# A minibinder against an Lrp/AsnC family regulator from Dasania

The starting design is a 72-residue minibinder that lays its fourth strand alongside a strand of its target, an Lrp/AsnC family transcriptional regulator from Dasania. Side chains from the binder's sheet meet a neighbouring target helix, while the binder's own helix rests against the target strand.

Target sequence: MTGTDELDRKIIDLLTTNSRESITQLAAALGVSRATVQERIRRLEKSRVIQSYTININPDYQRNLVSAHAMIAVDPKRNREVCNQLKKIPAIKSLYSVNGDYDVIAMLQEPTTEELDVQLEEIGCMEGVTRTSTLILLSKLL

Starting binder sequence: GEEVLLRARARNGAELELRLREFERNSRSFVVVRIYDVSNGDPLPFMIQGPRADRPEVLAEAEAAFAAFLAQ

Predicted structure:
Amino acid sequence: MTGTDELDRKIIDLLTTNSRESITQLAAALGVSRATVQERIRRLEKSRVIQSYTININPDYQRNLVSAHAMIAVDPKRNREVCNQLKKIPAIKSLYSVNGDYDVIAMLQEPTTEELDVQLEEIGCMEGVTRTSTLILLSKLL
Amino acid sequence: GEEVLLRARARNGAELELRLREFERNSRSFVVVRIYDVSNGDPLPFMIQGPRADRPEVLAEAEAAFAAFLAQ
């Protein structure tokens, strides 16, 4: 993060906690002028250090998806090909390369367990995939 | 078809079955293993799949998982 200082980091921290804090509240919390806060925020936005503002939706409103974590073992000779194919699957929301008995961990989401099962079976049948081990996620605890 | 490999009672009282299914896709053979709660017929949230040639490795991992579920 080139070009950010301690004041910039404190502004980011406060906005991360509550992005609806006013310039006045931020200035007061940080012991600086409102003009200073305004200029710093504008600079952070222009440089794309602050990329966007978003909201967190209550999970009760989003309780429509079933999630799974799939560990995927891949033939080393086909690793790049398999990963490129996995990236194209809309149900896969994140994909990590890992060490150990498995090579890739994918997080999947589908509207139903039936659709999730179909997608997991298709992944397991991909050429170059040598084993999959999947846990379906039950409850989000945090 | 589906084959029952193991059946046992878990520590929490649930009766569980380790079941294996073999299938073919695009001239390749696969095995898939799941664990079922016998009382309701539903699968537990767990699945292992691999090519038929890797059946011993799939079964070894599945049996270890079965033992862990039985201990719950």

Backbone hydrogen bonds pair binder Pro45, Met47 and Gln49 with target Ile136, Thr134 and Thr132, respectively. On the target helix, Asp117 and Glu121 form salt bridges with binder arginines, and Cys125 sits among phenylalanine and arginine side chains. Throughout, residues numbered above 100 belong to the target.

All structures and binding outcomes here are predicted rather than measured. Each round compares a mutant with its parent, the best design up to that point.

## Around Cys125 and along the paired strands

Round 1 makes F30V in the binder's third strand, where Phe30 rests against target Cys125. Predicted binding drops sharply with this mutation. No reliable bound arrangement emerges, so new contacts cannot be read, but valine may be too short to reach the cysteine.

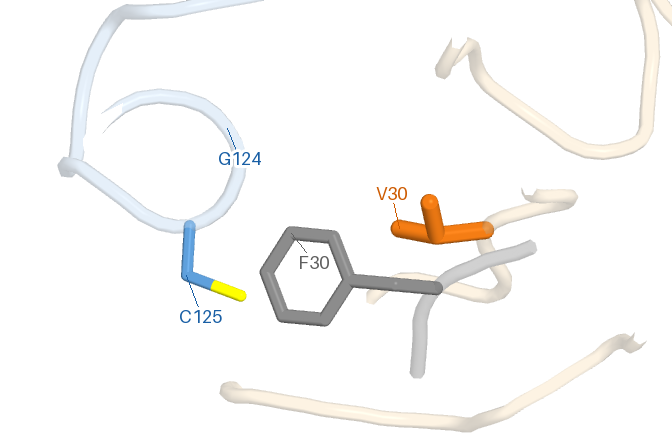
F30V beside target Gly124 and Cys125, with the old side chain in gray, the new one in orange and target residues in blue. Each close-up shows one of several predicted models, with close polar atoms joined by dashes; the discussion ignores those that don't recur across predictions.

Round 2 tries F23Y on the second strand, where Phe23 lies against target Glu121 and Cys125. As long as this mutation is included, the binder is expected to underperform the parent. Its placement on the target becomes uncertain. The added hydroxyl may crowd the site or lack a hydrogen-bonding partner.

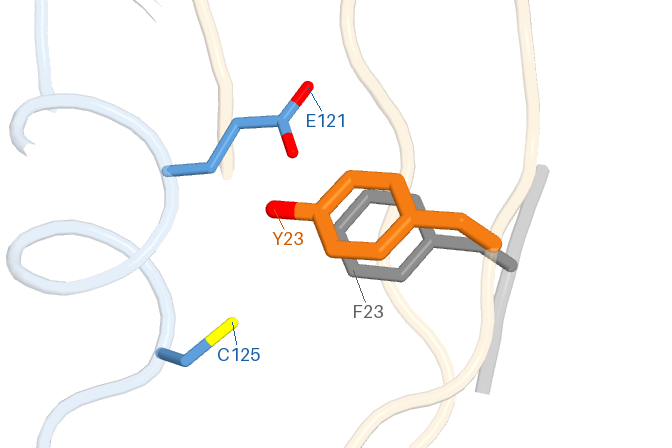
F23Y beside target Glu121 and Cys125.

Round 3 introduces Q49S. Besides pairing with target Thr132, Gln49 touches Glu121 and Gly124 and hydrogen-bonds to the Glu121 backbone. If the binder takes on serine here, its predicted engagement is impaired. The complex is poorly defined, and serine probably cannot span the gap from strand to helix.

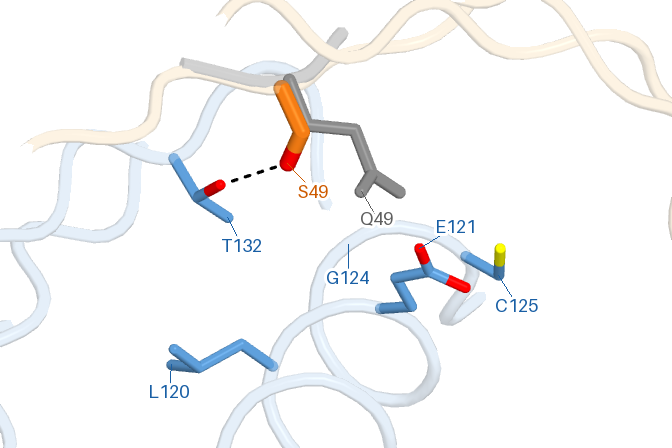
Q49S with target Leu120, Glu121, Gly124, Cys125 and Thr132.

Round 4 places V58Y in the binder's helix, where Val58 leans on target Arg131. In the prediction, this variant seems to bind far less strongly than the parent. It finds no dependable position, perhaps because a large ring does not fit the space that valine fills.

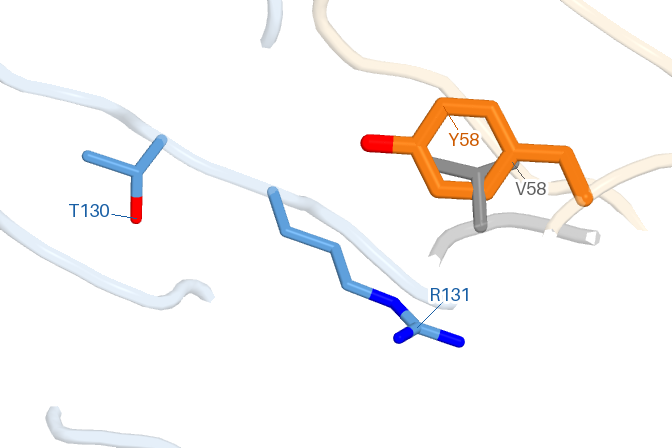
V58Y near target Thr130 and Arg131.

Round 5 returns to the contact between Phe30 and target Cys125 with F30A. The substitution greatly reduces predicted affinity. As with valine, the binder cannot be placed with confidence, which suggests that a small side chain leaves a gap beside the cysteine.

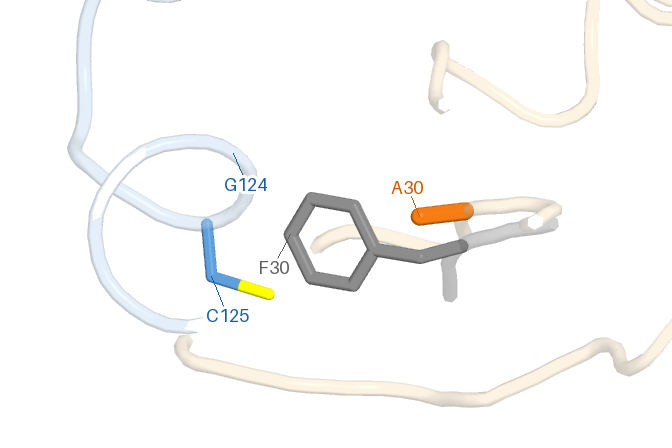
F30A beside target Gly124 and Cys125.

Round 6 makes R25I, changing another binder residue that lies against target Cys125. Computed binding falls steeply, and there is no trustworthy complex to inspect. Arginine's long, flexible chain may provide a reach that branched isoleucine lacks, and its charge may suit this acidic helix.

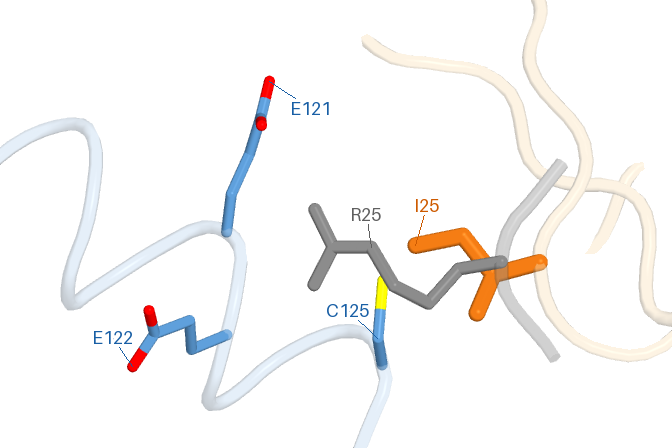
R25I near target Glu121, Glu122 and Cys125.

## The length of the target helix

Round 7 tests R34Q on the third strand, where Arg34 forms a salt bridge with target Asp117. With glutamine in place, the binder is predicted to fall short of the parent. The bound geometry is unresolved, so it is only an inference that the neutral amide makes a poorer partner for Asp117.

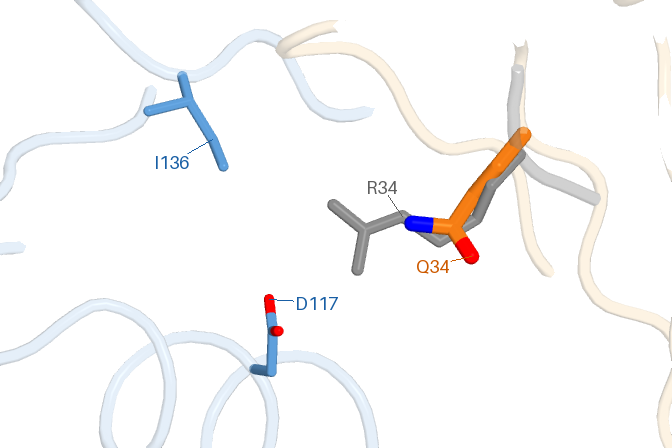
R34Q with target Asp117 and Ile136.

Round 8 reverses a charge with R28E. Arg28 donates a hydrogen bond to the backbone of target Cys125. If the binder adopts glutamate, its modelled engagement weakens. Glu28 keeps no lasting contact with the target, plausibly because the exposed carbonyls at the end of a helix favor donors and positive charge.

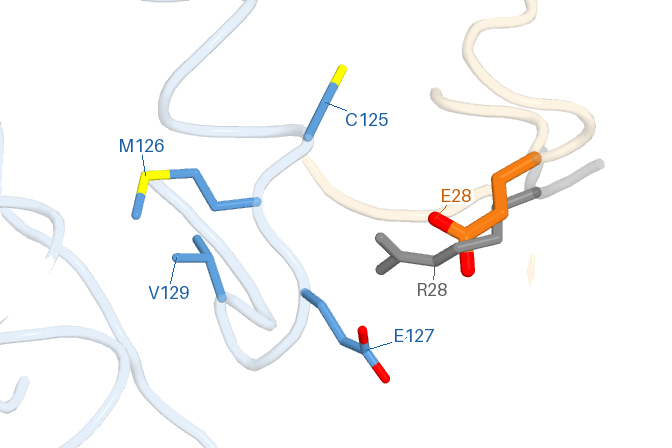
R28E near target Cys125, Met126, Glu127 and Val129.

Round 9, F30Q, puts a polar side chain where the phenyl ring meets target Cys125. This variant appears, by computation, to bind less strongly than the parent. Gln30 still touches Cys125, and the loss is smaller than with valine or alanine. Reach therefore seems to count, with the aromatic surface adding something more.

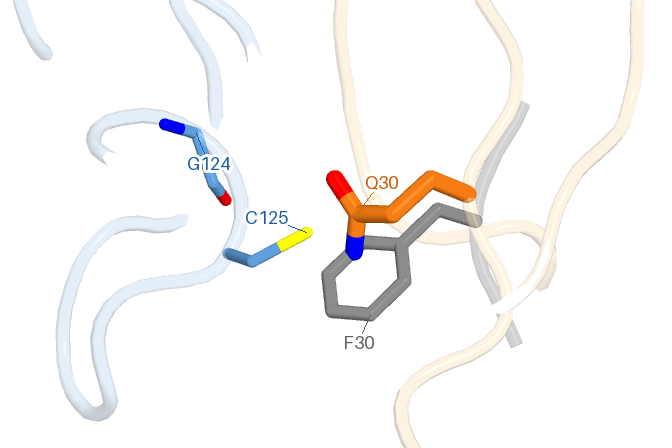
F30Q beside target Gly124 and Cys125.

Round 10 tries R34F, again replacing the salt-bridge partner of target Asp117. The substitution lowers expected affinity. Phe34 finds no stable contact, binder Gln49 stops packing against Glu121, and binder Glu61 loses its hydrogen bond to Ser133. A wholly nonpolar ring probably matches this acidic patch poorly.

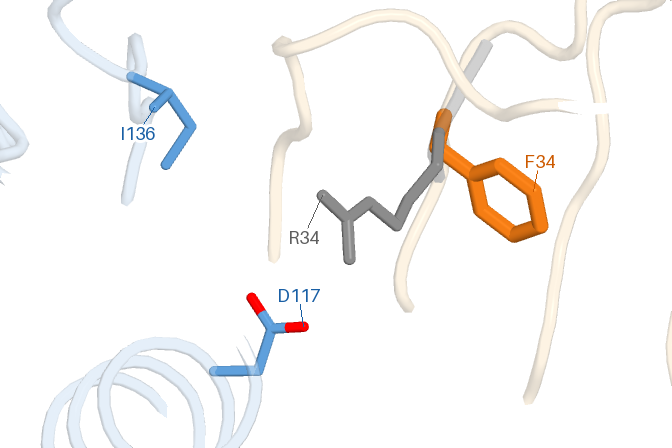
R34F with target Asp117 and Ile136.

## The target strand, the acidic patch and the periphery

Round 11 makes F46K in the pairing strand, where Phe46 rests on target Leu135. Predicted binding goes up, and the mutant becomes the parent. Lys46 keeps the Leu135 contact and adds a hydrogen bond to target Ser133, while binder Arg34 gains a salt bridge to Glu121. Packing is lost between binder Pro45, Ile48 and Pro51 and target Leu138, Arg131 and Thr130, respectively. Lysine likely suits this mixed surface by offering a hydrocarbon stem to the leucine and a polar tip to the serine.

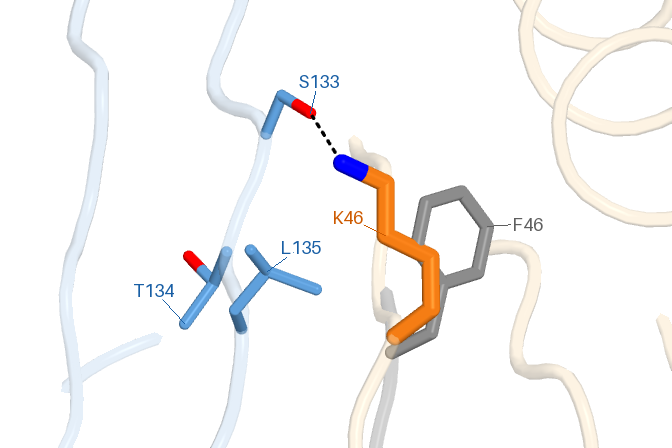
F46K beside target Ser133, Thr134 and Leu135.

Round 12 adds R21N to the new parent, in which Arg21 forms a salt bridge with target Glu121. So long as it carries this mutation, the binder is expected to trail the parent badly. Asn21 makes no persistent contact, and Arg34 also lets go of Glu121. New packing of binder Arg25 on Glu122 and Pro51 on Thr130 does not compensate. Asparagine presumably lacks both the length and the charge to engage Glu121.

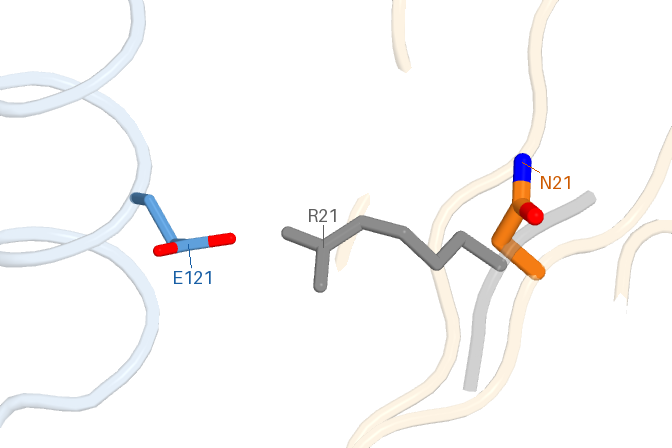
R21N near target Glu121.

Round 13 tests V58F at the valine that touches target Arg131. If the binder takes on this ring, its engagement is predicted to be severely impaired. Phe58 still meets Arg131, but binder Ile48 comes away from Ser133. Together with the tyrosine result, this suggests that bulk here disturbs the fit along the target strand.

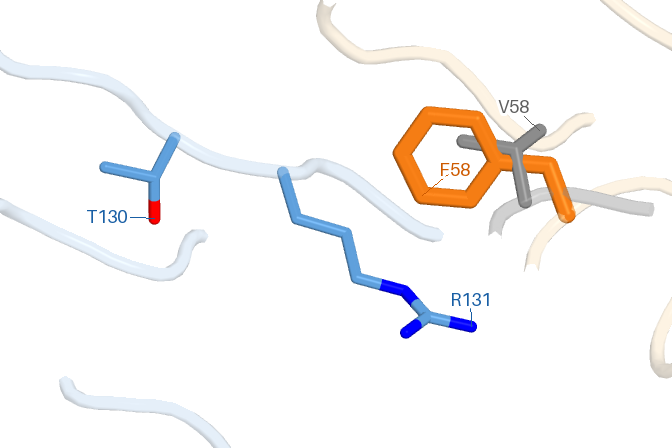
V58F near target Thr130 and Arg131.

Round 14 makes E3R in the first strand, where Glu3 has no regular contact with the target. The modelled variant seems to bind less strongly than the parent. Arg3 does not engage the target either. Elsewhere, Pro45 and Pro51 regain their packing on target Leu138 and Thr130, and Arg34 loses its bridge to Glu121. The contacts offer no clear explanation.

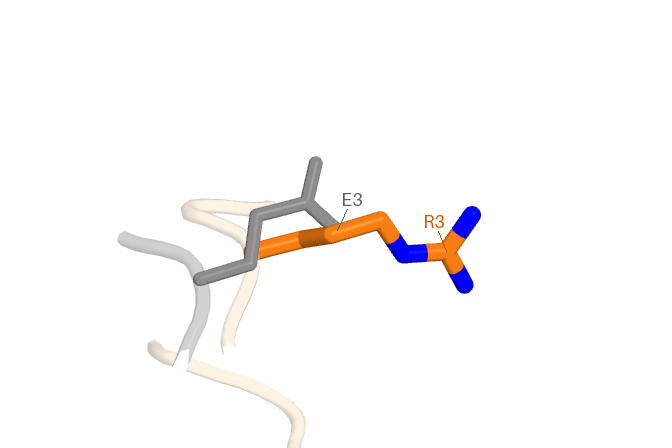
E3R, with no target residue close enough to be drawn.

Round 15 introduces R34H, with Arg34 now bridging both target Asp117 and Glu121. The substitution is roughly neutral for predicted affinity, and the parent is retained. His34 only grazes Asp117, so these salt bridges appear dispensable in this parent. The contacts do not explain why histidine is tolerated when glutamine and phenylalanine are not, and the comparison is imperfect because those variants lack Lys46.

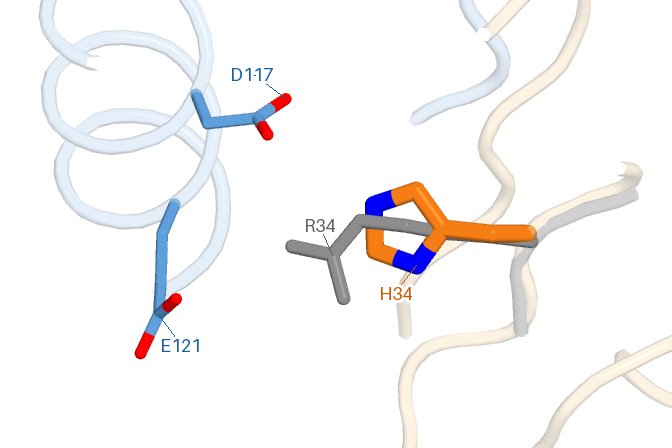
R34H near target Asp117 and Glu121.

Round 16 tries E61K in the binder's helix. Glu61 hydrogen-bonds to target Tyr102 and Ser133 and forms a salt bridge with Arg131. With lysine here, computed binding goes down sharply. No credible docking remains, probably because lysine cannot accept hydrogen bonds and brings a like charge close to Arg131.

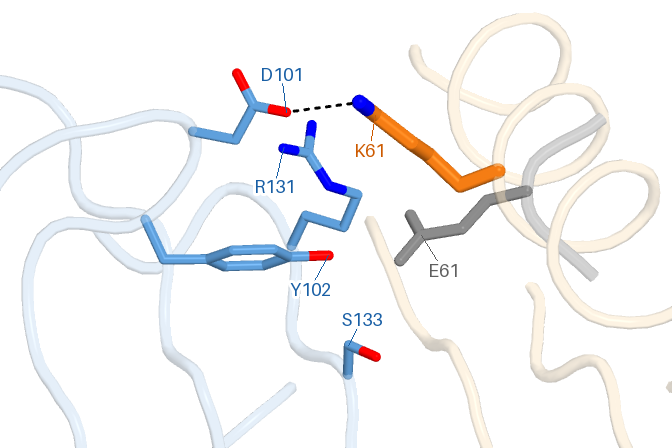
E61K with target Asp101, Tyr102, Arg131 and Ser133.

## Side chains of the pairing strand

Round 17 makes M47R. In the parent, Met47 pairs with the backbone of target Thr134 and lies against Leu120 and Glu121. With arginine included, the binder is predicted to outbind the parent, and the mutation is carried forward alongside F46K. Arg47 preserves those contacts and adds salt bridges to Asp117 and Glu121. Binder Leu44 now touches Ile136, while Gln49 stops packing against Glu121. Arginine's stem seems to stand in for methionine while its charged end complements the acidic helix.

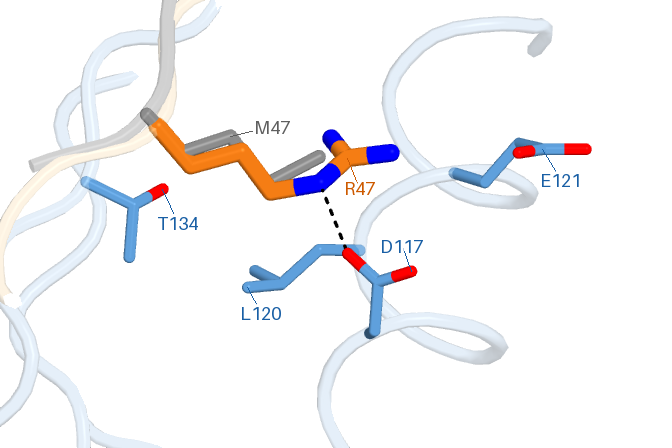
M47R with target Asp117, Leu120, Glu121 and Thr134.

Round 18 introduces P45R, where Pro45 makes a backbone hydrogen bond with target Ile136. If the binder takes on this mutation, its engagement is expected to be enhanced, and the change is kept. Arg45 retains the backbone bond and lies against Leu138, and binder Phe69 comes into contact with Leu135. The longer side chain may supply extra packing, and removing proline may also let the strand adopt a more regular shape.

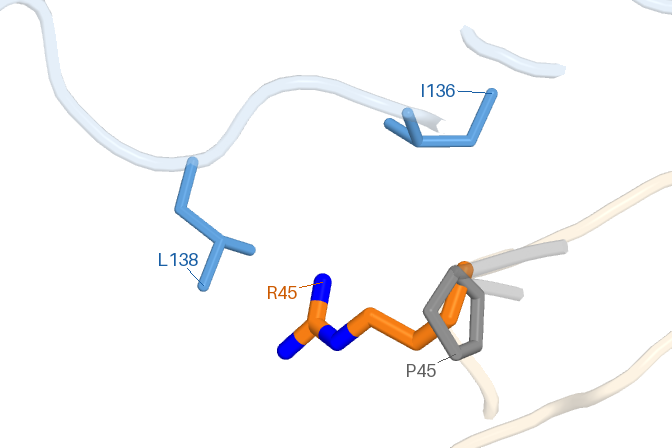
P45R beside target Ile136 and Leu138.

## The interface as a whole

The best design overall combines P45R, F46K and M47R, consecutive mutations in the pairing strand. It is predicted to bind far better than the starting design, and its interface is modelled with confidence.

Final binder sequence: GEEVLLRARARNGAELELRLREFERNSRSFVVVRIYDVSNGDPLRKRIQGPRADRPEVLAEAEAAFAAFLAQ

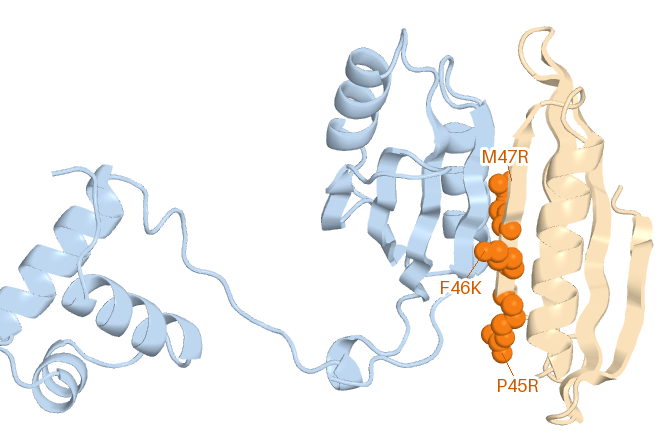
The whole final complex, with the target in pale blue, the binder in pale orange and the side chains that differ from the start as orange spheres.

The predictions favor a binder strand that pairs with target Thr132, Thr134 and Ile136 and carries long side chains able both to pack and to make polar contacts. Arg45 lies on target Leu138, Lys46 spans Leu135 and Ser133, and Arg47 covers Leu120 while reaching Asp117 and Glu121. At binder position 49, glutamine is preferred to the shorter serine.

Against the target helix, they favor Arg21 opposite Glu121, Arg28 at the backbone of Cys125, and Phe23, Arg25 and Phe30 around that cysteine. Binder position 34 accepts arginine or, at least with Lys46 present, histidine. Near target Arg131 the charge preference reverses, favoring acidic Glu61 together with compact Val58.

The changes to avoid, by these predictions, are smaller side chains at binder positions 21, 25, 30 and 49, tyrosine at 23, glutamine or phenylalanine at 34, and aromatic rings at 58. Charge reversal is also disfavored at 28, at 61 and even at the outlying position 3, so added positive charge appears useful only where the local target surface suits it.